Mutating a minibinder against a cyanobacterial iron-containing redox enzyme family protein

The target, an iron-containing redox enzyme family protein from Cyanophyceae, or possibly one domain of it: MAQIMAEELGNGRFKKTHLQLWDNFLTSIGIEPQIFSDSLHPENFNLLAELKQLTLNKPIGYVIGLCGMGGECLCQIYLTAMYKYITLNPYIQSNKETIDWEFWNIHIGEEDIRHRVMVKNAINEIIQAEPSHLPDLAAGYQKAKSNWDEFWGNNYKLAERVKLTAVQ

The starting minibinder, 79 residues long: DDDDDDDDDEDQDISDELWDDGEDSRSVRLFQRLLKAINADDDDEKSLKLSLHVFGKVGTQFISLMANFFGVVAFIKDE

Predicted complex (target, then binder):
């Protein structure tokens, strides 16, 4: 079930909405958007392929820890940090009235905070109903943290390459 | 049943101990270091726009991964 829903949602409506709002933001700050929804860099594409394999092959508690706790809830931490970072940039501050903030309004607003609380509560209810899921959930969460380490390491290298190219 | 869901002093969940690790995790620290590394060298417009260009490239990788990987969780909760 989770596999089928992931394929339908990840390749369809949810993906297009998020990418469109992100591209609108980039355009509004003078950055030409690029179509990256179809071409993750190879290192990150391999990471996504591994994550898909894990969701197919691991027990449900592991998948909830990997995708729910380690995915949904950690993503909010990263989004909040990105928002704070971007709002401190003096160019952004000088142009804030011309910027398309809708991507951030959806992800940083009170509804997104409520969504994180809902996911946390759903996980707590699952563990309370069947505590035997807890070891699998912890393992999935630990794997998600390891995957995020690799992902941000890959993106650190990407950032360096982009800076070198732009300086030339 | 009227005021159970808004009780904000519930804190003895096992998952609270698991959740405390999120902001201090190695991956969050690596991400913060990334943000520092892409920061502008100077406050002139070229440096600020270069910083935003790099931010946009990195952010696009994150948003693409998020859209491809985690959209499932939101719909599973609806069902």
């Amino acid at each position: 079930m989770a596999q089928i829903m992931a394929e339908e949602l990840g390749n369809g409506r949810f993906k297009k909405t998020h990418l469109q709002l992100w591209d609108n933001f980039l355009t509004s700050i003078g950055i030409e958007p690029q179509i990256f929804s179809d071409s993750l860099h190879p290192e990150n594409f391999n990471l996504l392929a591994e994550l898909k394999q894990l969701t197919l092959n691991k027990p449900i508690g592991y998948v909830i820890g990997l995708c729910g706790m380690g995915g949904e809830c950690l993503c909010q931490i990263y989004l909040t940090a990105m928002y704070k970072y971007i709002t401190l940039n003096p160019y952004i501050q000088s142009n804030k009235e011309t910027i398309d903030w809708e991507f951030w309004n959806i992800h940083i607003g009170e509804e997104d905070i409520r969504h994180r609380v809902m996911v946390k509560n759903a996980i707590n209810e699952i563990i309370q109903a069947e505590p035997s899921h807890l070891p699998d959930l912890a393992a999935g969460y630990q794997k998600a943290k390891s995957n995020w380490d690799e992902f941000w390491g890959n993106n650190y290298k990407l950032a360096e390459r982009v800076k070198l190219t732009a300086v030339q | 049943d009227d005021d159970d869901d808004d009780d904000d002093d519930e804190d003895q969940d096992i998952s609270d101990e698991l959740w405390d690790d999120g902001e201090d995790s190695r991956s969050v620290r690596l991400f913060q270091r990334l943000l520092k590394a892409i920061n502008a060298d100077d406050d002139d417009e070229k440096s600020l726009k270069l910083s935003l260009h790099v931010f946009g490239k990195v952010g696009t990788q994150f948003i693409s991964l998020m859209a491809n990987f985690f959209g499932v969780v939101a719909f599973i909760k609806d069902e």

The site is largely helical and hydrophobic. Binder helix 1 lies against target M69 and C73, and helix 2 runs from target D149 toward Y85 and Y156. Helix 3 sets its aromatic side chains among target W22, M82, W148 and F151, while helix 4 makes little contact. All structures and outcomes described here come from computation, and none has been measured. Each variant is built on the incumbent, the best design so far, and compared with it. Mutations always refer to the binder.

Variant 1. V54L/F75W ranks level with the starting design, which remains the incumbent. In helix 3, leucine meets the same target residues as valine did, A159, V162 and K163, so its extra carbon finds no new partner. In helix 4, F75 has no steady contact, and the larger tryptophan only grazes target I4.

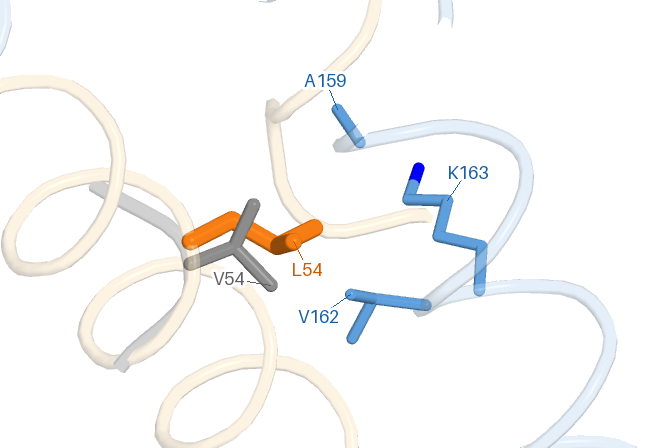
V54L beside target A159, V162 and K163, with the old side chain gray, the new one orange and the target's residues blue. Only one of the repeated predictions is pictured each time, with dashes for its possible hydrogen bonds; the text goes by what most predictions agree on, which may be fewer bonds.

Variant 2. H53Y/S64R leaves predicted affinity about where it was, and neither helix 3 mutation is kept. Tyrosine rests against target I35, F36 and V162, where histidine only brushed I31 and V162. Arginine trades the serine's hydrogen bond to the target F36 backbone for one to the S37 backbone, staying against L40. That exchange is plausibly an even one.

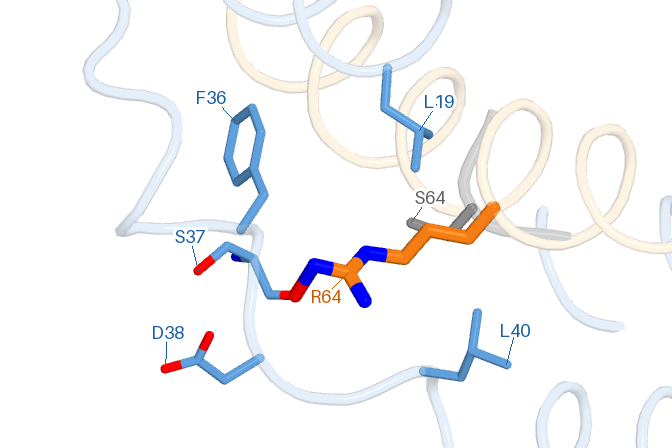
S64R with target L19, F36, S37, D38 and L40.

Variant 3. A37L/N68D is predicted to be harmless but no improvement, so the incumbent stays. In helix 2, leucine extends the alanine's packing on target Y156 to A159, E160 and K163. In helix 3, aspartate turns a hydrogen bond with target K15 into a salt bridge. Both look favorable, and the contacts do not explain the lack of gain.

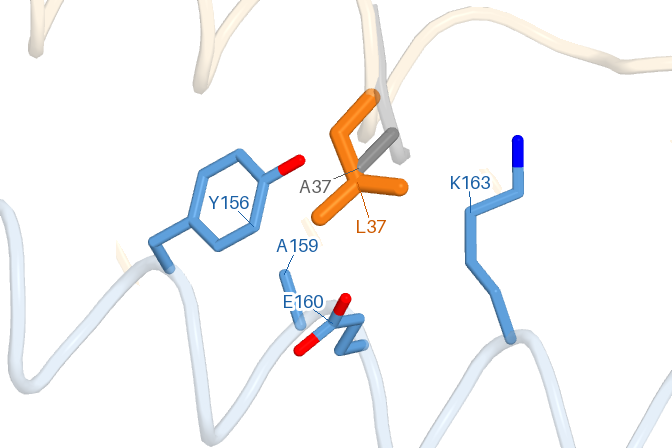
A37L with target Y156, A159, E160 and K163.

Variant 4. L18M/A37F ranks higher and becomes the incumbent. In helix 1, the longer, flexible methionine keeps the leucine's contact with target M69 and also reaches A138 and Y141. F37 spreads from target Y156 across A159, E160 and K163, whose carbon chains can support a ring. Leucine reached the same residues in variant 3 without benefit, so the gain could come from the broader ring, from M18 or from both.

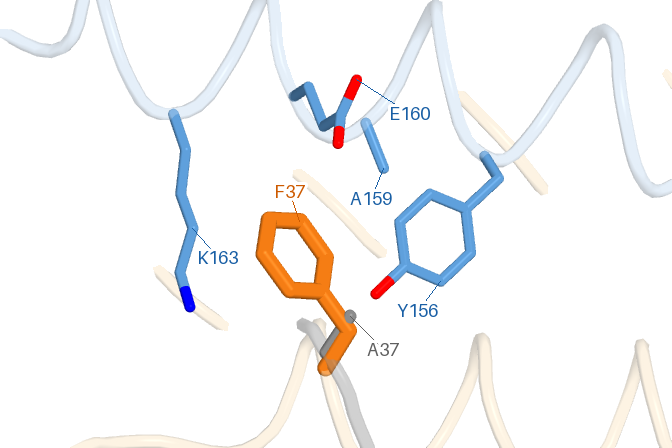
A37F with target Y156, A159, E160 and K163.

Variant 5. G22M/E79F is expected to be a stronger binder, and both mutations are carried forward. G22 in helix 1 offered only a backbone hydrogen bond to target Y141. Methionine fills the space among target M69, C73, L74, I77 and Y141, a largely nonpolar lining that suits it. At the binder's C-terminus, glutamate had no steady partner and phenylalanine just brushes target I60. M22 is the likelier contributor, though it is not tested alone.

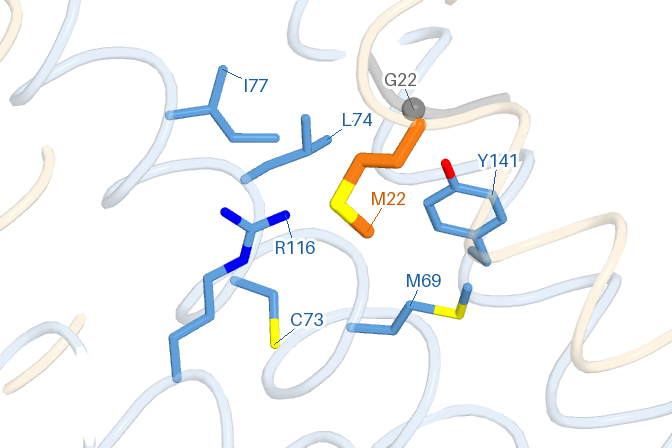
G22M among target M69, C73, L74, I77, R116 and Y141.

Variant 6. With S15Y/A67E/F75L, predicted affinity is higher, making this the incumbent. In helix 1, the serine's hydrogen bond to target N124 gives way to tyrosine packing on M69 and K120, while binder D13 picks up N124. In helix 3, alanine lay against target K15 and L19; glutamate keeps L19 and hydrogen-bonds to H18. L75 adds only a glancing touch on target M5. The new ring and the new polar pairing may both help, but their shares cannot be separated.

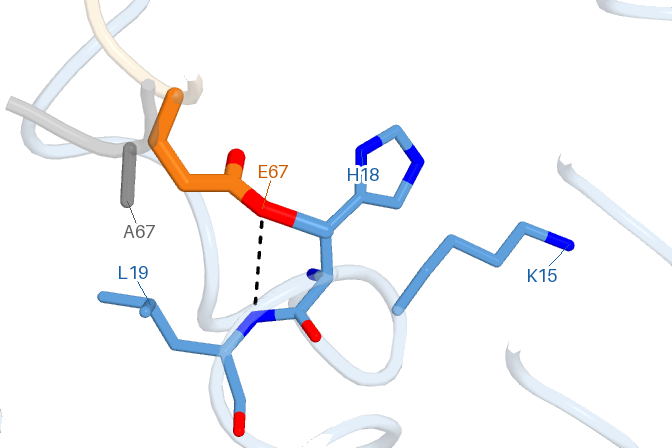
A67E with target K15, H18 and L19.

Variant 7. F31Y/Q61E/L65I ranks lower and is dropped. In helix 2, tyrosine retains the phenylalanine's packing and adds a hydrogen bond to the target Y78 backbone. In helix 3, E61 loses the glutamine's bond to the target S39 backbone and its contact with N155, while the branched I65 gives up target L48 and W148 and picks up L40. Glutamate cannot donate hydrogen bonds as glutamine does, and enclosing its charge may be costly, but any of these mutations could be responsible.

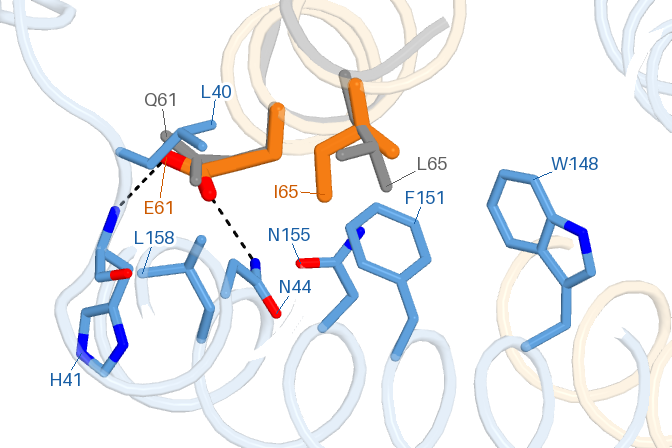
Q61E and L65I with target L40, H41, N44, W148, F151, N155 and L158.

Variant 8. By the model, R26K/H53Y is about as likely to bind as the incumbent, which stays. In helix 2, lysine remains against target D149 but loses the arginine's salt bridge. Y53 again makes firmer contact than histidine, here with target F36 and V162. The effects might cancel, although H53Y brought no gain in variant 2 either, suggesting that both are small.

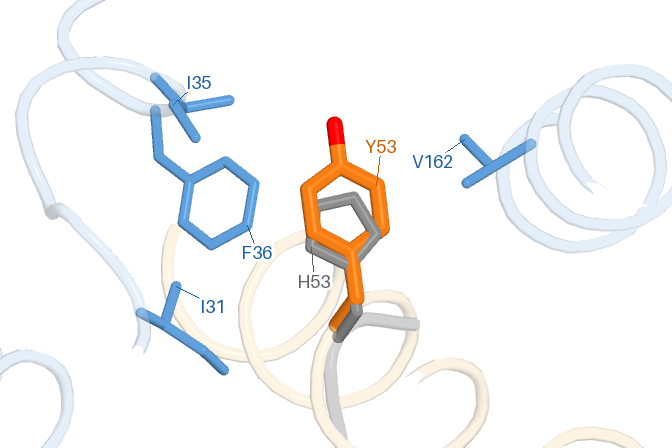
H53Y with target I31, I35, F36 and V162.

Variant 9. L65Q/K77H/F79I ranks alongside the incumbent and is not adopted. Q65 exchanges target L48 for L47 but keeps W148 and F151, so this helix 3 position appears to tolerate a polar group on an unbranched stem. In helix 4, histidine replaces the lysine's salt bridge to target E125 with packing on M118. Terminal I79 settles against target I60, where phenylalanine only grazed I4 in the incumbent's model.

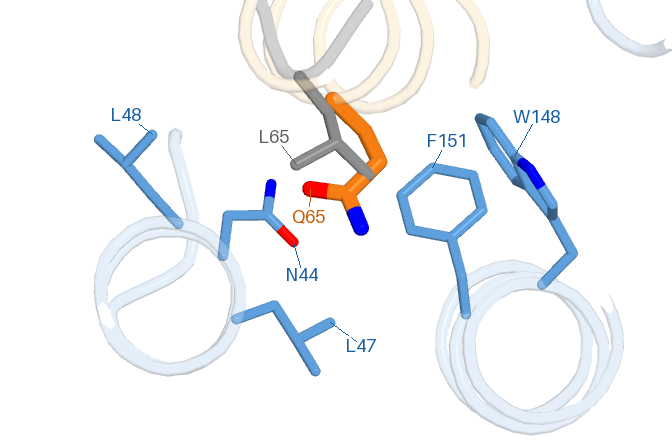
L65Q with target N44, L47, L48, W148 and F151.

Variant 10. Y15L/F37Y/F70Y is predicted to be neutral, and the incumbent holds. L15 keeps target M69 and moves from K120 to I123, N124 and I127, remaining a hydrophobic partner for this surface. Y37 reproduces the phenylalanine's contacts. In the loop after helix 3, F70 packed on target H18, E72 and H115, whereas tyrosine only skims E72 and C75, with no evident net cost.

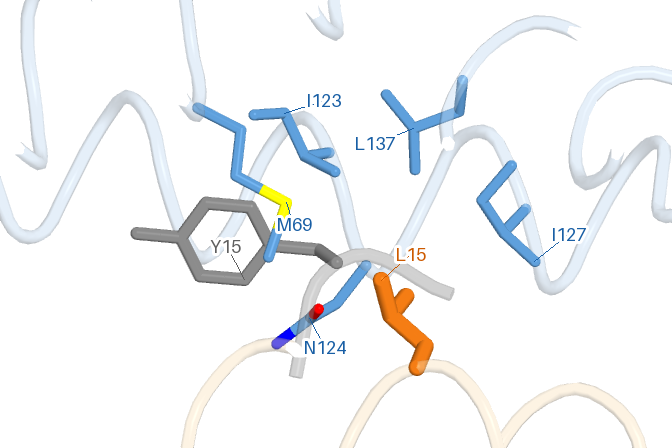
Y15L with target M69, I123, N124, I127 and L137, the old binder superimposed on the new pose.

Variant 11. Y15K/F37Q is expected to be a weaker binder and is set aside. K15 hydrogen-bonds to target N124 and touches I127, but leaves M69 and K120. Q37 retains target Y156 and the backbone bond to K163, yet no longer packs on A159, E160 or K163. Compared with variant 10, this suggests that at least one of these positions prefers a hydrophobic or aromatic side chain.

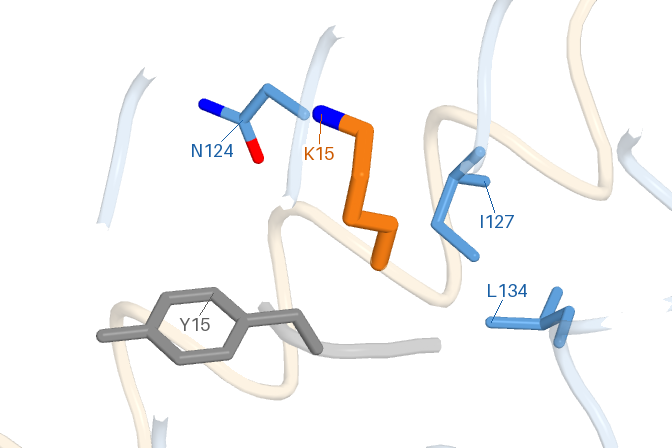
Y15K with target N124, I127 and L134, the old binder overlaid on the new pose.

Variant 12. L30H/F31Y, in helix 2, is predicted to be harmful and is not kept. Histidine replaces the leucine's packing on target D149 with a hydrogen bond. Y31 still sits among target Y78, A81, M82 and W152, and bonds to the backbones of Y78 and M82. Both variants containing F31Y rank lower, hinting that these bonds do not repay burying a hydroxyl, though neither isolates the mutation.

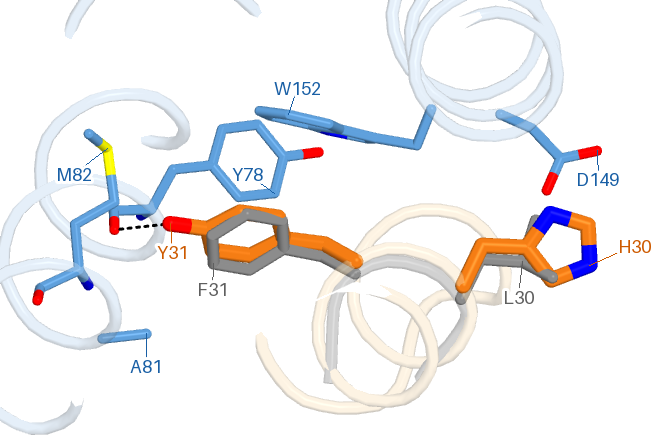
F31Y and L30H with target Y78, A81, M82, D149 and W152.

Variant 13. Predicted affinity is essentially unchanged with S51T/N68Q, so the incumbent remains. Both are conservative helix 3 mutations. Threonine swaps the serine's hydrogen bond to target N89 for packing on Y85, and glutamine lies against target L48 just as asparagine did. Neither added carbon seems to offer much.

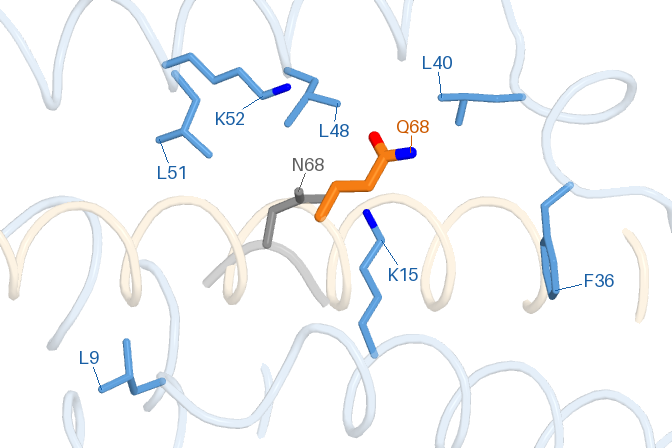
N68Q with target L9, K15, F36, L40, L48, L51 and K52.

Variant 14. M22F/L52R is less likely to bind, by the model, and is discarded. The rigid F22 reaches target Y78, K145 and W148 but gives up M69 and C73, which methionine touched. In helix 3, L52 nestled against target N89, Y91 and I92. Arginine keeps only Y91 of these, adding I31 and a bond to the I29 backbone, while binder E45 and L48 lose their contact with target Y91. A poorer fit at either position could explain the decline.

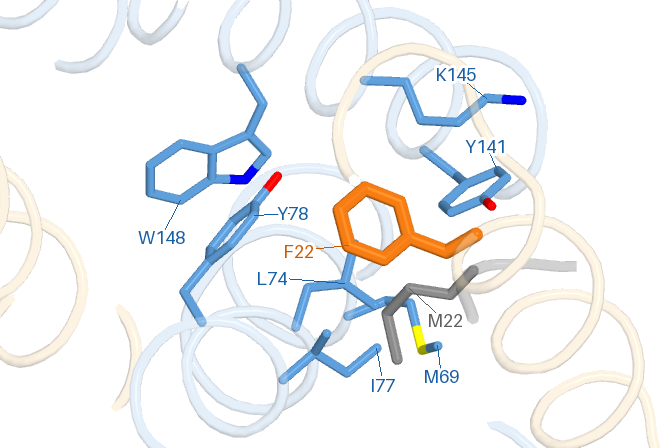
M22F with target M69, L74, I77, Y78, Y141, K145 and W148.

Variant 15. M22K/F55L ranks below the incumbent, which is retained. K22 brings a charge into nonpolar surroundings and holds only target L74 and I77, losing M69, C73 and Y141. In helix 3, the smaller L55 keeps target Y85 and I86 but falls short of W22, M82 and W104. Each probably leaves a hydrophobic pocket less well filled.

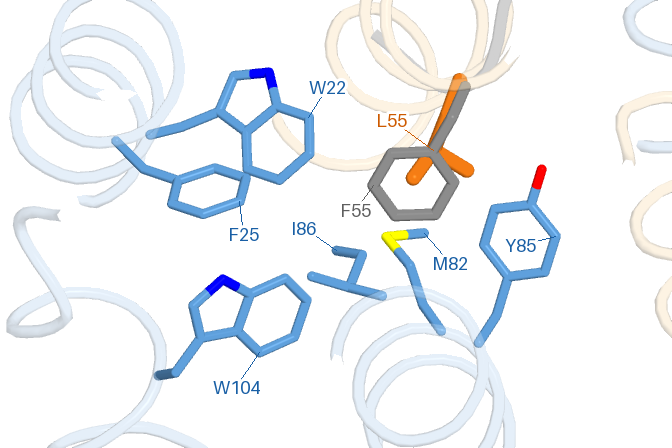
F55L with target W22, F25, M82, Y85, I86 and W104.

Variant 16. For L30M/L35F/V73L, predicted affinity is lower, and the incumbent stands. In helix 2, M30 rests on target D149 as leucine did, while F35 keeps target Y85 and shifts from A81 to M82. In helix 4, L73 packs on target G68 and E72, where valine made only light contacts around C67 and G68. The larger side chains may crowd the interface, but the contacts give no clear cause.

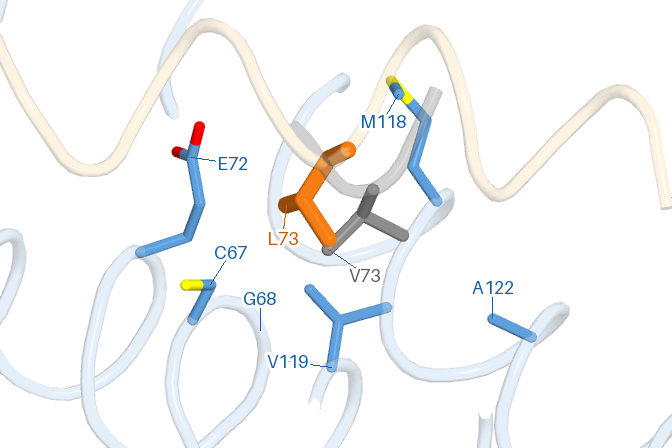
V73L with target C67, G68, E72, M118, V119 and A122.

The best design overall is variant 6, which carries S15Y/L18M/G22M/A37F/A67E/F75L/E79F. It ranks far higher than the start, and its interface is predicted with confidence.

Its sequence: DDDDDDDDDEDQDIYDEMWDDMEDSRSVRLFQRLLKFINADDDDEKSLKLSLHVFGKVGTQFISLMENFFGVVALIKDF

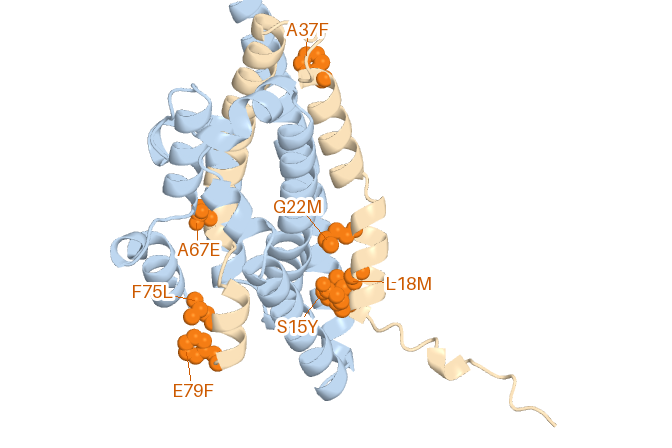
The final complex, with the target pale blue, the binder pale orange and the side chains that differ from the start as orange spheres.

For this target, the predictions favor a well-filled hydrophobic interface. Binder F31, F55 and F62 form its aromatic center, spanning target W22, Y78, M82, W104 and W152, although F62 is never varied. Helix 1 does best with flexible methionines at 18 and 22, against target M69 and Y141, and with tyrosine or leucine at 15. Binder position 37 suits phenylalanine or tyrosine across target Y156 to K163, and position 52 suits leucine beside target Y91 and I92. The favored polar groups have defined partners: binder Q61 with the target S39 and H41 backbones and N44, and binder E67 with target H18.

The predictions argue against lysine or phenylalanine at binder position 22, a hydroxyl at 31, a smaller side chain at 55, charge at 15, 52 or 61, and glutamine at 37. Each warning comes from combined mutations and so is provisional. The substitutions tried at 53, 54, 64 and 68 make little apparent difference, and an added contact or hydrogen bond is not enough by itself to expect a stronger binder.